Researcher: Which surface of the target does this antibody Fv cover?

Modeller: Mainly an acidic helix with exposed hydrophobic side chains, plus neighbouring loops, on bacterial general secretion pathway protein GspF. All structures and outcomes here are computed, with no experimental confirmation.

Researcher: The target sequence is: MSLRRARSVDEYVEWVRQAVFEVDDLRDCLEYESEDLATFPAFLDPLEAGIKAIYTAMKDGSYAFGREDLPFMDLAGKYAEEIPFHTLLKQINETHRRGIDVGGDDA

The starting antibody is: VH: EVQLVESGGGLVQPGGSLRLSCAASGFTFQIAAIHWVRQAPGKGLEWVAYIFVYFGSISYADSVKGRFTISADTSKNTAYLQMNSLRAEDTAVYYCARYHYRRRDGTLTTYWGQGTLVTVSS VL: DIQMTQSPSSLSASVGDRVTITCRASQSVNNRLAWYQQKPGKAPKLLIYSATSLQSGVPSRFSGSRSGTDFTLTISSLQPEDFATYYCQQLRRLPRTFGQGTKVEIK

Computed backbone of the complex, before any changes:
Amino acid sequence: MSLRRARSVDEYVEWVRQAVFEVDDLRDCLEYESEDLATFPAFLDPLEAGIKAIYTAMKDGSYAFGREDLPFMDLAGKYAEEIPFHTLLKQINETHRRGIDVGGDDA
Amino acid sequence: EVQLVESGGGLVQPGGSLRLSCAASGFTFQIAAIHWVRQAPGKGLEWVAYIFVYFGSISYADSVKGRFTISADTSKNTAYLQMNSLRAEDTAVYYCARYHYRRRDGTLTTYWGQGTLVTVSS
Amino acid sequence: DIQMTQSPSSLSASVGDRVTITCRASQSVNNRLAWYQQKPGKAPKLLIYSATSLQSGVPSRFSGSRSGTDFTLTISSLQPEDFATYYCQQLRRLPRTFGQGTKVEIK
Repeated sequence: MSLRRARSVDEYVEWVRQAVFEVDDLRDCLEYESEDLATFPAFLDPLEAGIKAIYTAMKDGSYAFGREDLPFMDLAGKYAEEIPFHTLLKQINETHRRGIDVGGDDA
Repeated sequence: EVQLVESGGGLVQPGGSLRLSCAASGFTFQIAAIHWVRQAPGKGLEWVAYIFVYFGSISYADSVKGRFTISADTSKNTAYLQMNSLRAEDTAVYYCARYHYRRRDGTLTTYWGQGTLVTVSS
Repeated sequence: DIQMTQSPSSLSASVGDRVTITCRASQSVNNRLAWYQQKPGKAPKLLIYSATSLQSGVPSRFSGSRSGTDFTLTISSLQPEDFATYYCQQLRRLPRTFGQGTKVEIK
């Protein structure tokens, strides 16, 4: 399956906003439905923090594209089967590394 | 739009078996818990079982332990309640339900199917 | 298991009356208590969650309160459409037990 990049700045920001919603929803479900000991996955806190940092940087204008993987990508790769939105994270990362897709389809 | 749809109810003799299905849509099934709640005719609500899909965690009411088995298939967004060794007291409308809590604004939303009737009668 | 003792089992009241229904938990459930309204042939409808929080779209004549393990649903001025059976449910522990129900009949 080929990864796509966001086709506009608005779509890219929306993908990051969606990732914030997805990580919040995962935590909410774990907290509400894990009635015994809360055994949160070790990746959850750093993943949440990393996603929210990118979104905050976009909102305050300090976000910059770069050549390197986003800080949470090692976690997203390692725990991919436990993260239902990991493909969204990969596409955010591809857009981060290569910029907005302004030229036709790469299908 | 979140939807839960139960199916598989019907008439069965004591000692028989049925499998109920709870087809879910409009939310990420992999992170959800699905609860089964039943209501015998003219009686109150009784919690029956749950599955927390993310961990595969399962719990049953004492009244059904050993006879009922809950499972989930994430590829079909469906939870199942396999009911064996059915008794007359298992006659009820069976609902599946989801509780969706959001810490951010402190809200709880509950989603219920329309229910499926199970009748256990000679 | 946490037992939920709900009272009364039934009541009759006139339109405009103040109606009070109580639930007592056999042990602490914190604020994880819900109140439902159920009309014949329908699934339960959430009225109150977290002991005191009114669900969106529910009329303001409904309210919930908590004193320790004692919980109260109040209808400040009963309306004809409030004919129904009411249930509490604790949401802290499995099994998520219900009260026995209160049938409210309008005179």

Modeller: HC and LC mark heavy and light chain residues; unmarked residues are the target's. Numbering is sequential along each chain, not an antibody scheme.

Researcher: HC Phe55 rests on Leu30 and LC Arg32 on Tyr32, while HC Ile58 has no steady contact. Is HC F55R + HC I58T + LC R32N likely to harm binding?

Modeller: No, it is predicted to help, and becomes the running best. HC Arg55 hydrogen-bonds to the Thr39 backbone, while the other new residues make no lasting contact. HC Phe52 also gains packing on Cys29. Arginine's long reach may suit this loop, but no edit can be credited alone.

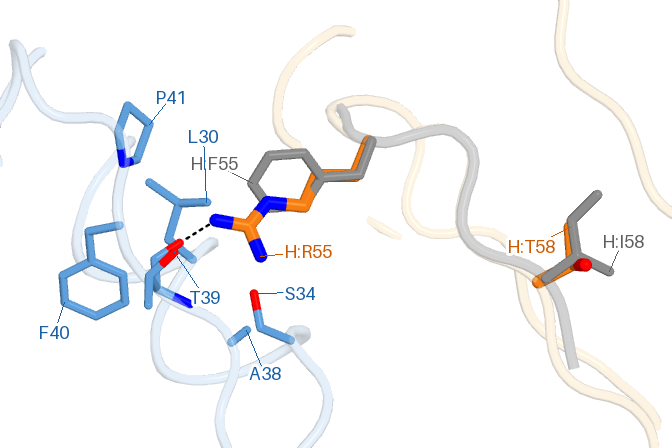
HC F55R + HC I58T near Leu30 and Thr39, with old side chains gray, new ones orange and target residues blue. The close-ups each come from a single predicted structure, whose polar contacts are dashed; the discussion ignores those that don't recur across predictions.

Researcher: HC Tyr54 lies against Leu26, Leu30 and Glu82, hydrogen-bonding to the Glu82 backbone; LC Arg93 has no steady partner. Does HC Y54S + LC R93L retain, exceed or fall short of the running best's binding?

Modeller: It falls far short in the prediction, with no reliable pose. Serine is probably too small to cover the leucines, though the LC edit may contribute.

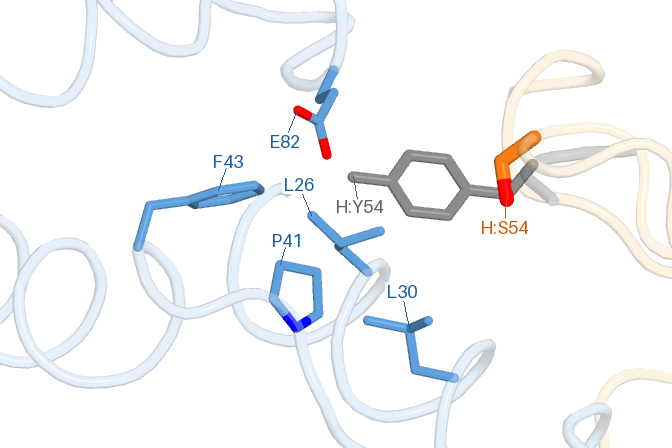
HC Y54S laid onto the earlier pose, near Leu26, Leu30 and Glu82.

Researcher: HC Gln30 touches Pro84 and bonds to the Glu81 backbone, LC Leu94 touches Glu35, and LC Thr52 has no stable contact. Is binding diminished by HC Q30R + LC T52S + LC L94R?

Modeller: No, predicted binding is about the same, and the edits are not kept. HC Arg30 preserves glutamine's contacts. LC Arg94 adds a salt bridge to Glu33 and bonds to the Tyr32 and Glu33 backbones, while HC Thr28 leaves Pro84. The contacts do not explain why these additions bring no gain.

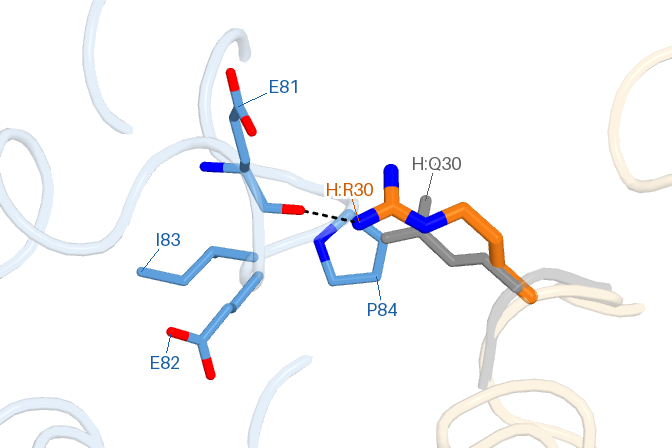
HC Q30R beside Glu81 and Pro84.

Researcher: HC Thr28 meets Pro84, HC Phe52 covers Cys29, Leu30, Glu33 and Ser34, and HC Tyr99 meets Tyr32. Gain, loss or no change from HC T28M + HC F52V + HC Y99E?

Modeller: A large predicted loss, leaving the placement uncertain. Removing two aromatic rings and adding negative charge beside an acidic helix are both plausible causes.

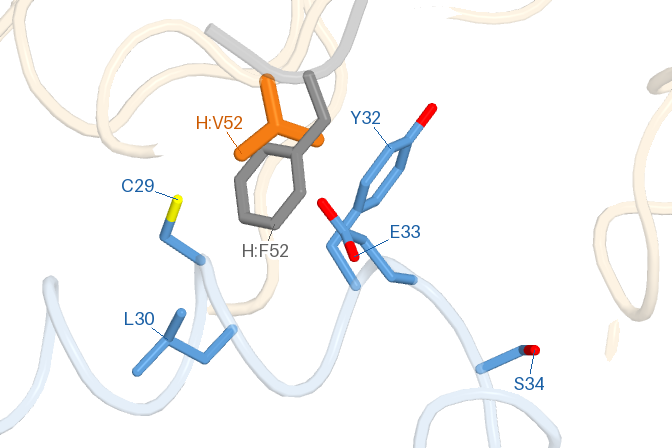
HC F52V near Cys29, Leu30 and Glu33.

Researcher: HC Ile31 sits among Asp25, Leu26, Cys29 and Pro84, HC Tyr54 on the leucines and Glu82, and HC Tyr99 on Tyr32. How does HC I31Y + HC Y54W + HC Y99F alter the interaction?

Modeller: The modelled interaction is greatly diminished, and the antibody shifts. HC Tyr31 takes over the Glu82 backbone bond, HC Trp54 lies on Leu30, Phe40 and Pro41, and HC Phe99 only grazes the helix. The bulkier residues may force a poorer fit.

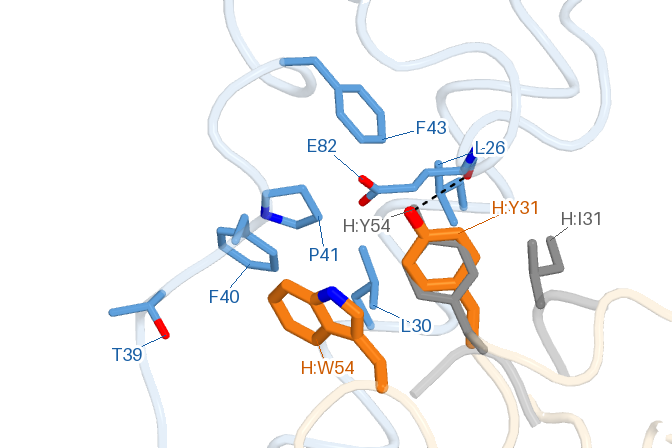
HC I31Y + HC Y54W near Leu26, Leu30, Pro41 and Glu82.

Researcher: Does HC Y54I alone, replacing that ring against Leu26, Leu30 and Glu82, give the target a stronger partner?

Modeller: No, a weaker one is predicted. Isoleucine scarcely reaches those residues and loses the backbone bond. Hydrophobicity alone seems insufficient here: tyrosine supplies both a broad face and a hydrogen-bonding tip.

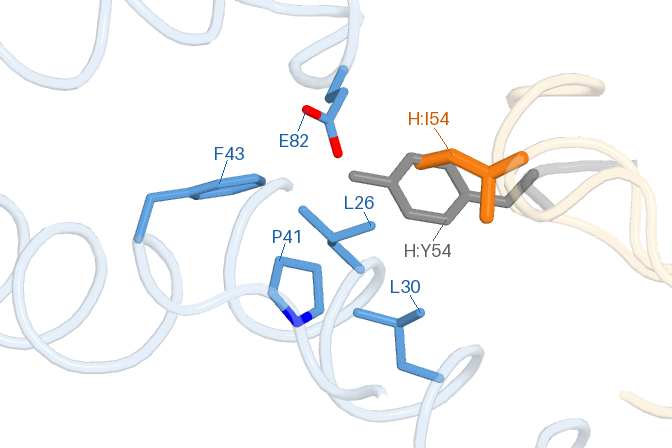
HC Y54I near Leu26, Leu30 and Glu82.

Researcher: HC Arg104 makes no steady target contact. Is HC R104D likely to be harmful?

Modeller: No, it is predicted to be beneficial, and is carried forward. HC Asp104 has no steady contact either, but HC Arg102 now lies against Phe21 and forms a salt bridge with Asp25. The effect looks indirect; perhaps less repulsion within this arginine-rich loop lets it settle better.

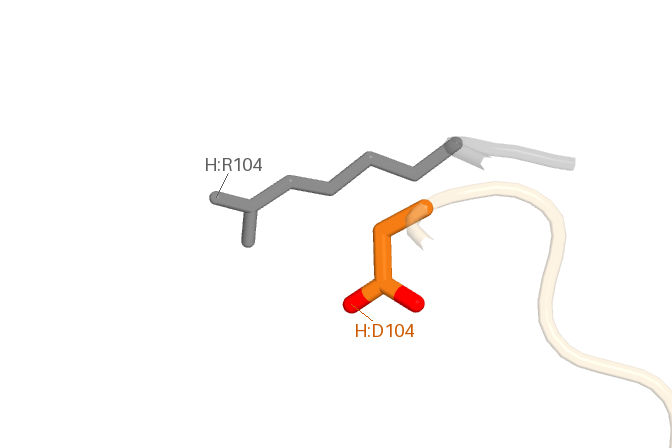
HC R104D, with no target residue close enough to draw.

Researcher: HC Gln30 contacts Glu81 and Pro84, HC Ala33 touches Glu33, and HC Tyr54 spans the leucines and Glu82. Does HC Q30R + HC A33V + HC Y54F match, exceed or fall short of the running best?

Modeller: It is computed to fall far short, without a dependable pose. HC Q30R was tolerated in another combination, so suspicion falls on valine crowding Glu33 or phenylalanine lacking tyrosine's hydroxyl.

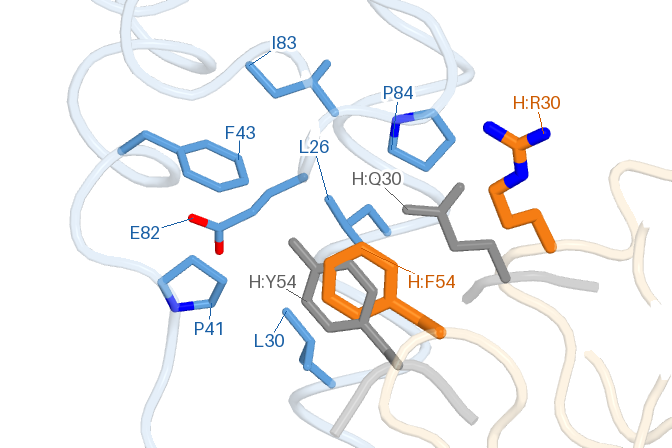
HC Y54F + HC Q30R near Leu26, Leu30, Glu82 and Pro84.

Researcher: HC Thr28 touches Pro84, and HC Tyr50 hydrogen-bonds to the Glu33 backbone. Is binding diminished with HC T28V + HC Y50H?

Modeller: Yes, predicted binding is diminished. HC Val28 still touches Pro84, but HC His50 hardly reaches Glu33. The missing bond may outweigh new salt bridges from LC Arg92 and LC Arg93 to Asp36.

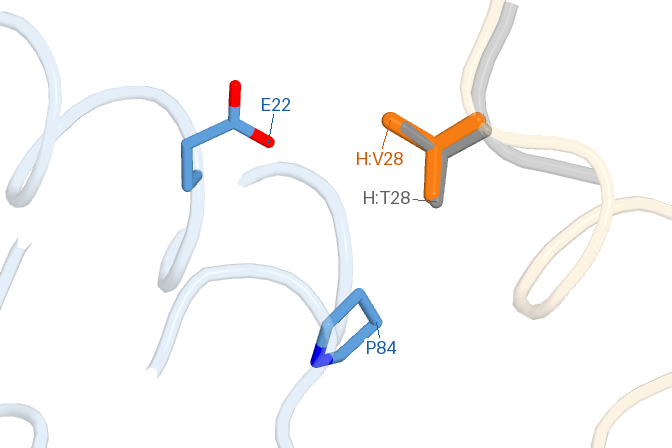
HC T28V beside Glu22 and Pro84.

Researcher: HC Gln30 contacts Glu81 and Pro84; HC Arg103 forms salt bridges with Asp24 and Asp28, close to the like-charged Arg27. Gain, loss or no change from HC Q30Y + HC R103T?

Modeller: A predicted loss. HC Tyr30 keeps Pro84 but drops the Glu81 bond. HC Thr103 hydrogen-bonds to Asp28 but cannot form salt bridges, which may cost more than escaping Arg27 saves. Either edit could be responsible.

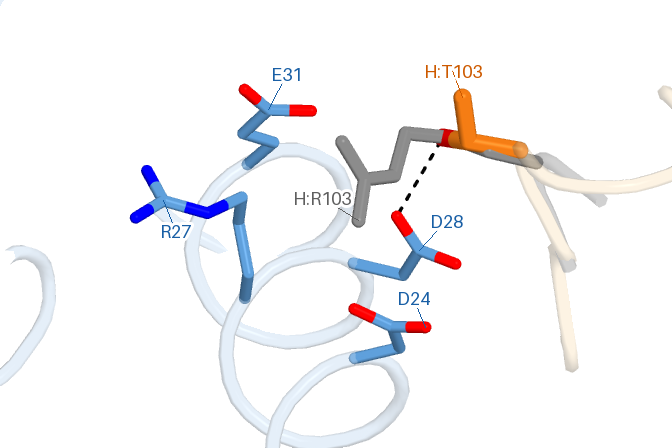
HC R103T near Asp24, Arg27 and Asp28.

Researcher: LC Arg96 forms a salt bridge with Glu33 and bonds to the Tyr32 backbone. State how LC R96Y alters the interaction.

Modeller: The modelled interaction is diminished. Tyrosine finds no steady contact, and HC His35 also loses its bond to Glu33. A positive charge here probably helps organize the polar network around that glutamate.

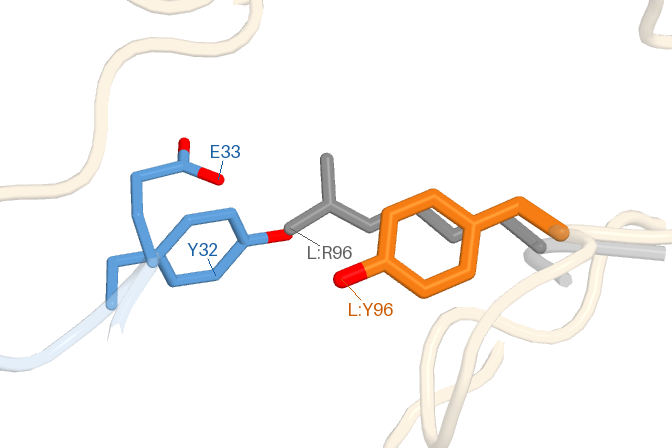
LC R96Y beside Tyr32 and Glu33.

Researcher: HC Tyr50 bonds to the Glu33 backbone; HC Arg102 touches Phe21 and pairs with Asp25 and Asp28. Does HC Y50F + HC R102K make a stronger partner?

Modeller: No, a far weaker one is expected. HC Phe50 only brushes Glu33, and HC Lys102 only brushes Asp28. Both edits look conservative, but losing tyrosine's hydroxyl or arginine's flat, multiply bonding tip could explain the drop.

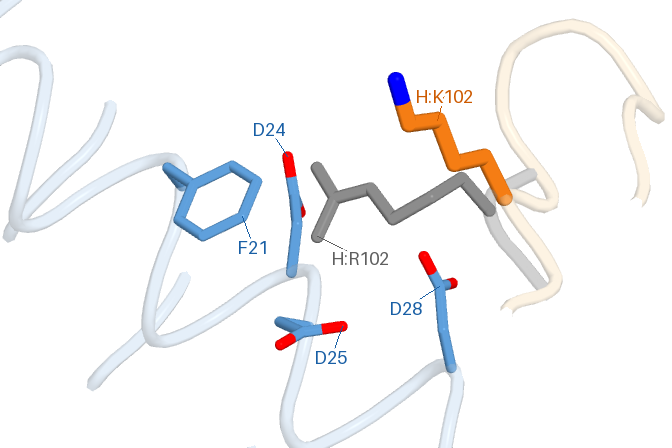
HC R102K near Phe21, Asp25 and Asp28.

Researcher: HC Arg55 bonds to the Thr39 backbone, HC Tyr101 rests on Tyr32, and LC Leu91 grazes Tyr32. Is HC R55S + HC Y101N + LC L91I likely to be harmful?

Modeller: Yes, severely so in the prediction. None of the replacements holds a target contact, and HC Arg102 loses Asp25. The shorter HC side chains probably cannot span the gaps.

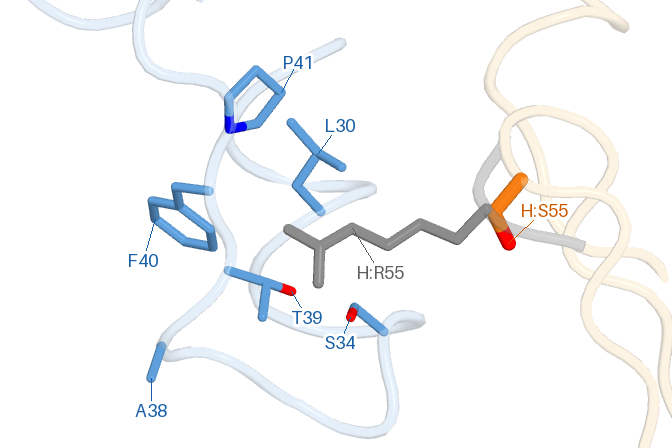
HC R55S near Leu30 and Thr39.

Researcher: HC Phe52 covers Cys29, Leu30 and Glu33, HC Arg98 skims Cys29, and HC Arg103 pairs with Asp24 and Asp28. Does HC F52W + HC R98L + HC R103Y retain, exceed or fall short of current binding?

Modeller: Predicted binding falls far short, and no trustworthy pose emerges. Tryptophan may crowd the helix, while removing two arginines may weaken attraction to the acidic surface.

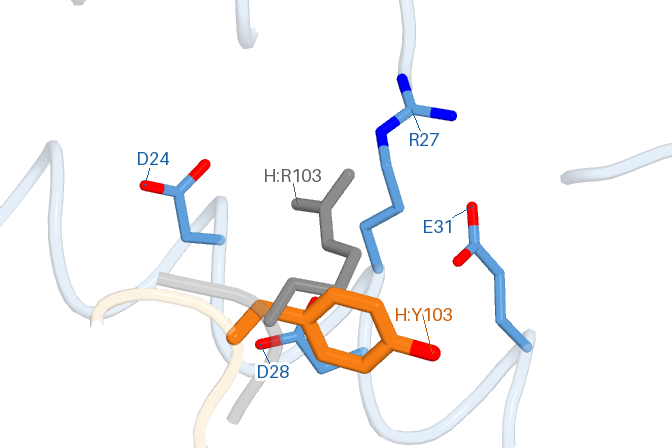
HC R103Y laid onto the earlier pose, near Asp24, Arg27 and Asp28.

Researcher: HC Ile31 touches Asp25, Leu26, Cys29 and Pro84, and LC Leu94 touches Glu35. Is binding diminished by HC I31H + LC L94N?

Modeller: No, it is predicted to be enhanced, making this the running best. HC His31 nestles among Glu22, Leu26, Cys29, Pro84 and Phe85 and hydrogen-bonds to Asp25, which HC His100 releases. LC Asn94 bonds to Glu35 and HC Thr28 to Glu22, though HC Gln30 loses its Glu81 bond. Both edits give an acid a hydrogen-bond donor in place of a hydrocarbon, a plausible benefit, but their shares are unknown.

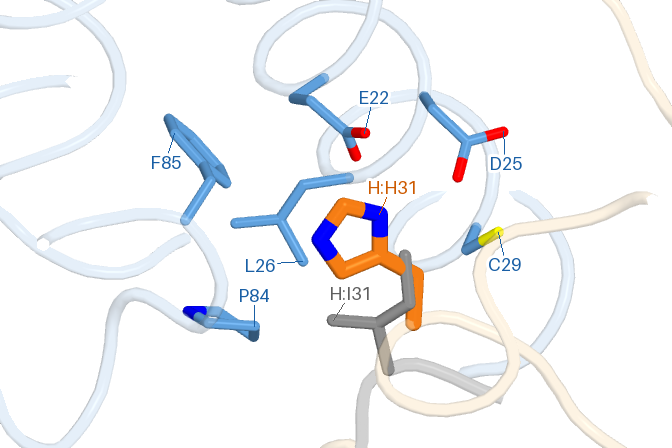
HC I31H among Glu22, Asp25, Leu26, Pro84 and Phe85.

Researcher: HC His31 fills that niche by Asp25, HC Gln30 touches Pro84, and HC Tyr101 touches Tyr32. Gain, loss or no change from HC Q30V + HC H31K + HC Y101I?

Modeller: A large computed loss, with no clear placement. Lysine and isoleucine may fail to reproduce the packing of the rings they replace, even though lysine's charge complements this surface.

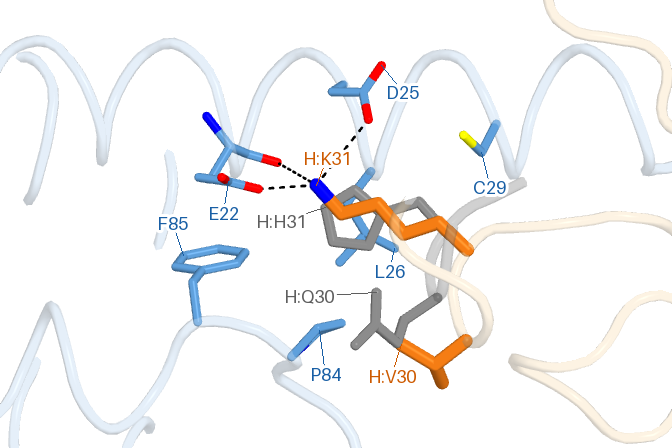
HC H31K + HC Q30V near Asp25, Leu26 and Pro84.

Researcher: HC Phe52 covers Cys29, Leu30, Glu33 and Ser34, HC Arg55 bonds to the Thr39 backbone, and HC Arg98 now pairs with Asp25. How does HC F52M + HC R55K + HC R98H alter the interaction?

Modeller: It is predicted to weaken sharply, and the pose is unresolved. Methionine lacks the flat ring, lysine offers fewer bonding options, and histidine is shorter and mostly uncharged; any of these could matter.

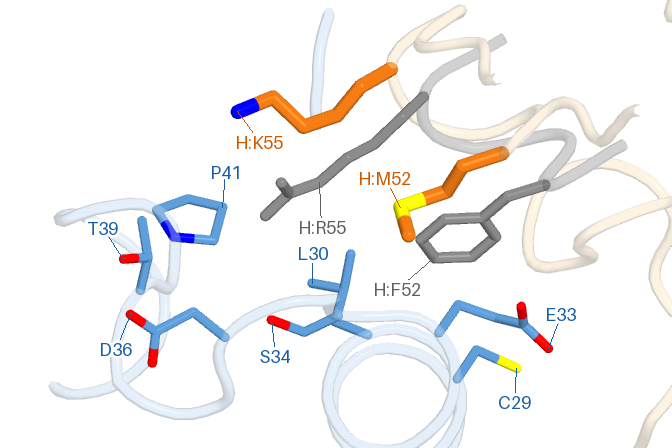
HC F52M + HC R55K near Cys29, Leu30, Glu33 and Thr39.

Researcher: HC Ala33 sits against Glu33. Does HC A33S give the target a stronger partner?

Modeller: No, a weaker one in the prediction, although serine hydrogen-bonds to Glu33. That glutamate already has polar partners, so another hydroxyl may not repay the cost of shedding its water.

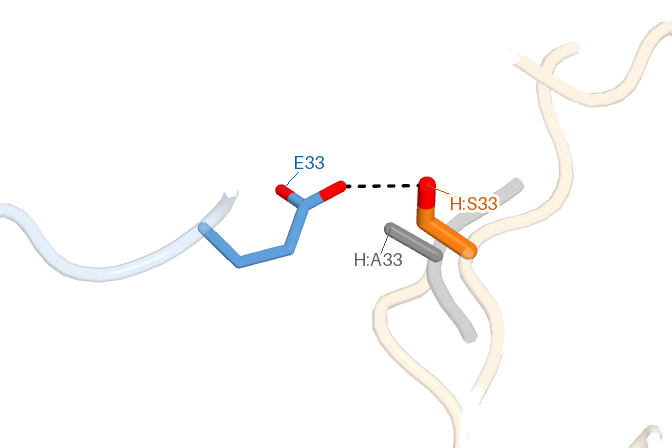
HC A33S beside target Glu33.

Researcher: Which design is best overall?

Modeller: The one carrying HC I31H + HC F55R + HC I58T + HC R104D + LC R32N + LC L94N. It has a confidently modelled interface and is predicted to bind far better than the start. Its sequence is: VH: EVQLVESGGGLVQPGGSLRLSCAASGFTFQHAAIHWVRQAPGKGLEWVAYIFVYRGSTSYADSVKGRFTISADTSKNTAYLQMNSLRAEDTAVYYCARYHYRRDDGTLTTYWGQGTLVTVSS VL: DIQMTQSPSSLSASVGDRVTITCRASQSVNNNLAWYQQKPGKAPKLLIYSATSLQSGVPSRFSGSRSGTDFTLTISSLQPEDFATYYCQQLRRNPRTFGQGTKVEIK

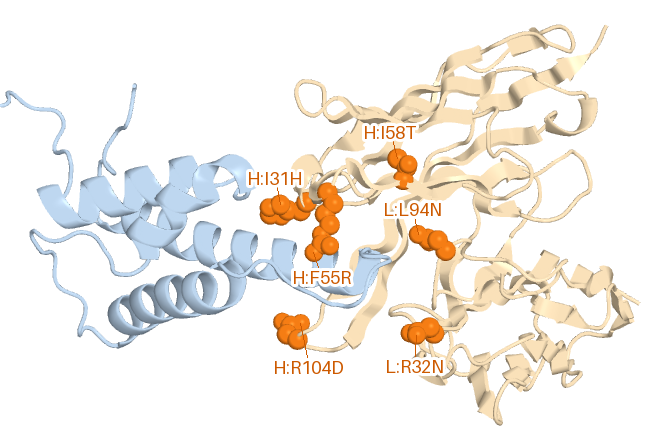
The final complex, with the target pale blue, the binder pale orange and side chains that differ from the start as orange spheres.

Researcher: What does this target want from a binder?

Modeller: The predictions favor aromatic rings over the helix's hydrophobic residues: HC Tyr54 on Leu26 and Leu30, with its bond to the Glu82 backbone, HC Phe52 on Cys29 and Leu30, and HC Tyr99 and HC Tyr101 on Tyr32. Around Glu33 they favor a small nonpolar HC Ala33, a positive LC Arg96 and the hydroxyl of HC Tyr50. Elsewhere they favor hydrogen-bond donors: HC His31 and HC Arg98 at Asp25, HC Arg103 by Asp28, LC Asn94 at Glu35 and HC Arg55 at Thr39. Among these, only HC Tyr54, HC Ala33 and LC Arg96 are supported by single edits.

They argue against shrinking or enlarging the rings at HC Phe52 and HC Tyr54, removing arginines that engage the target, or assuming every added hydrogen bond helps. Even against this acidic surface, placement of charge seems to matter more than its total, since HC Asp104 is favored over arginine without any steady target contact.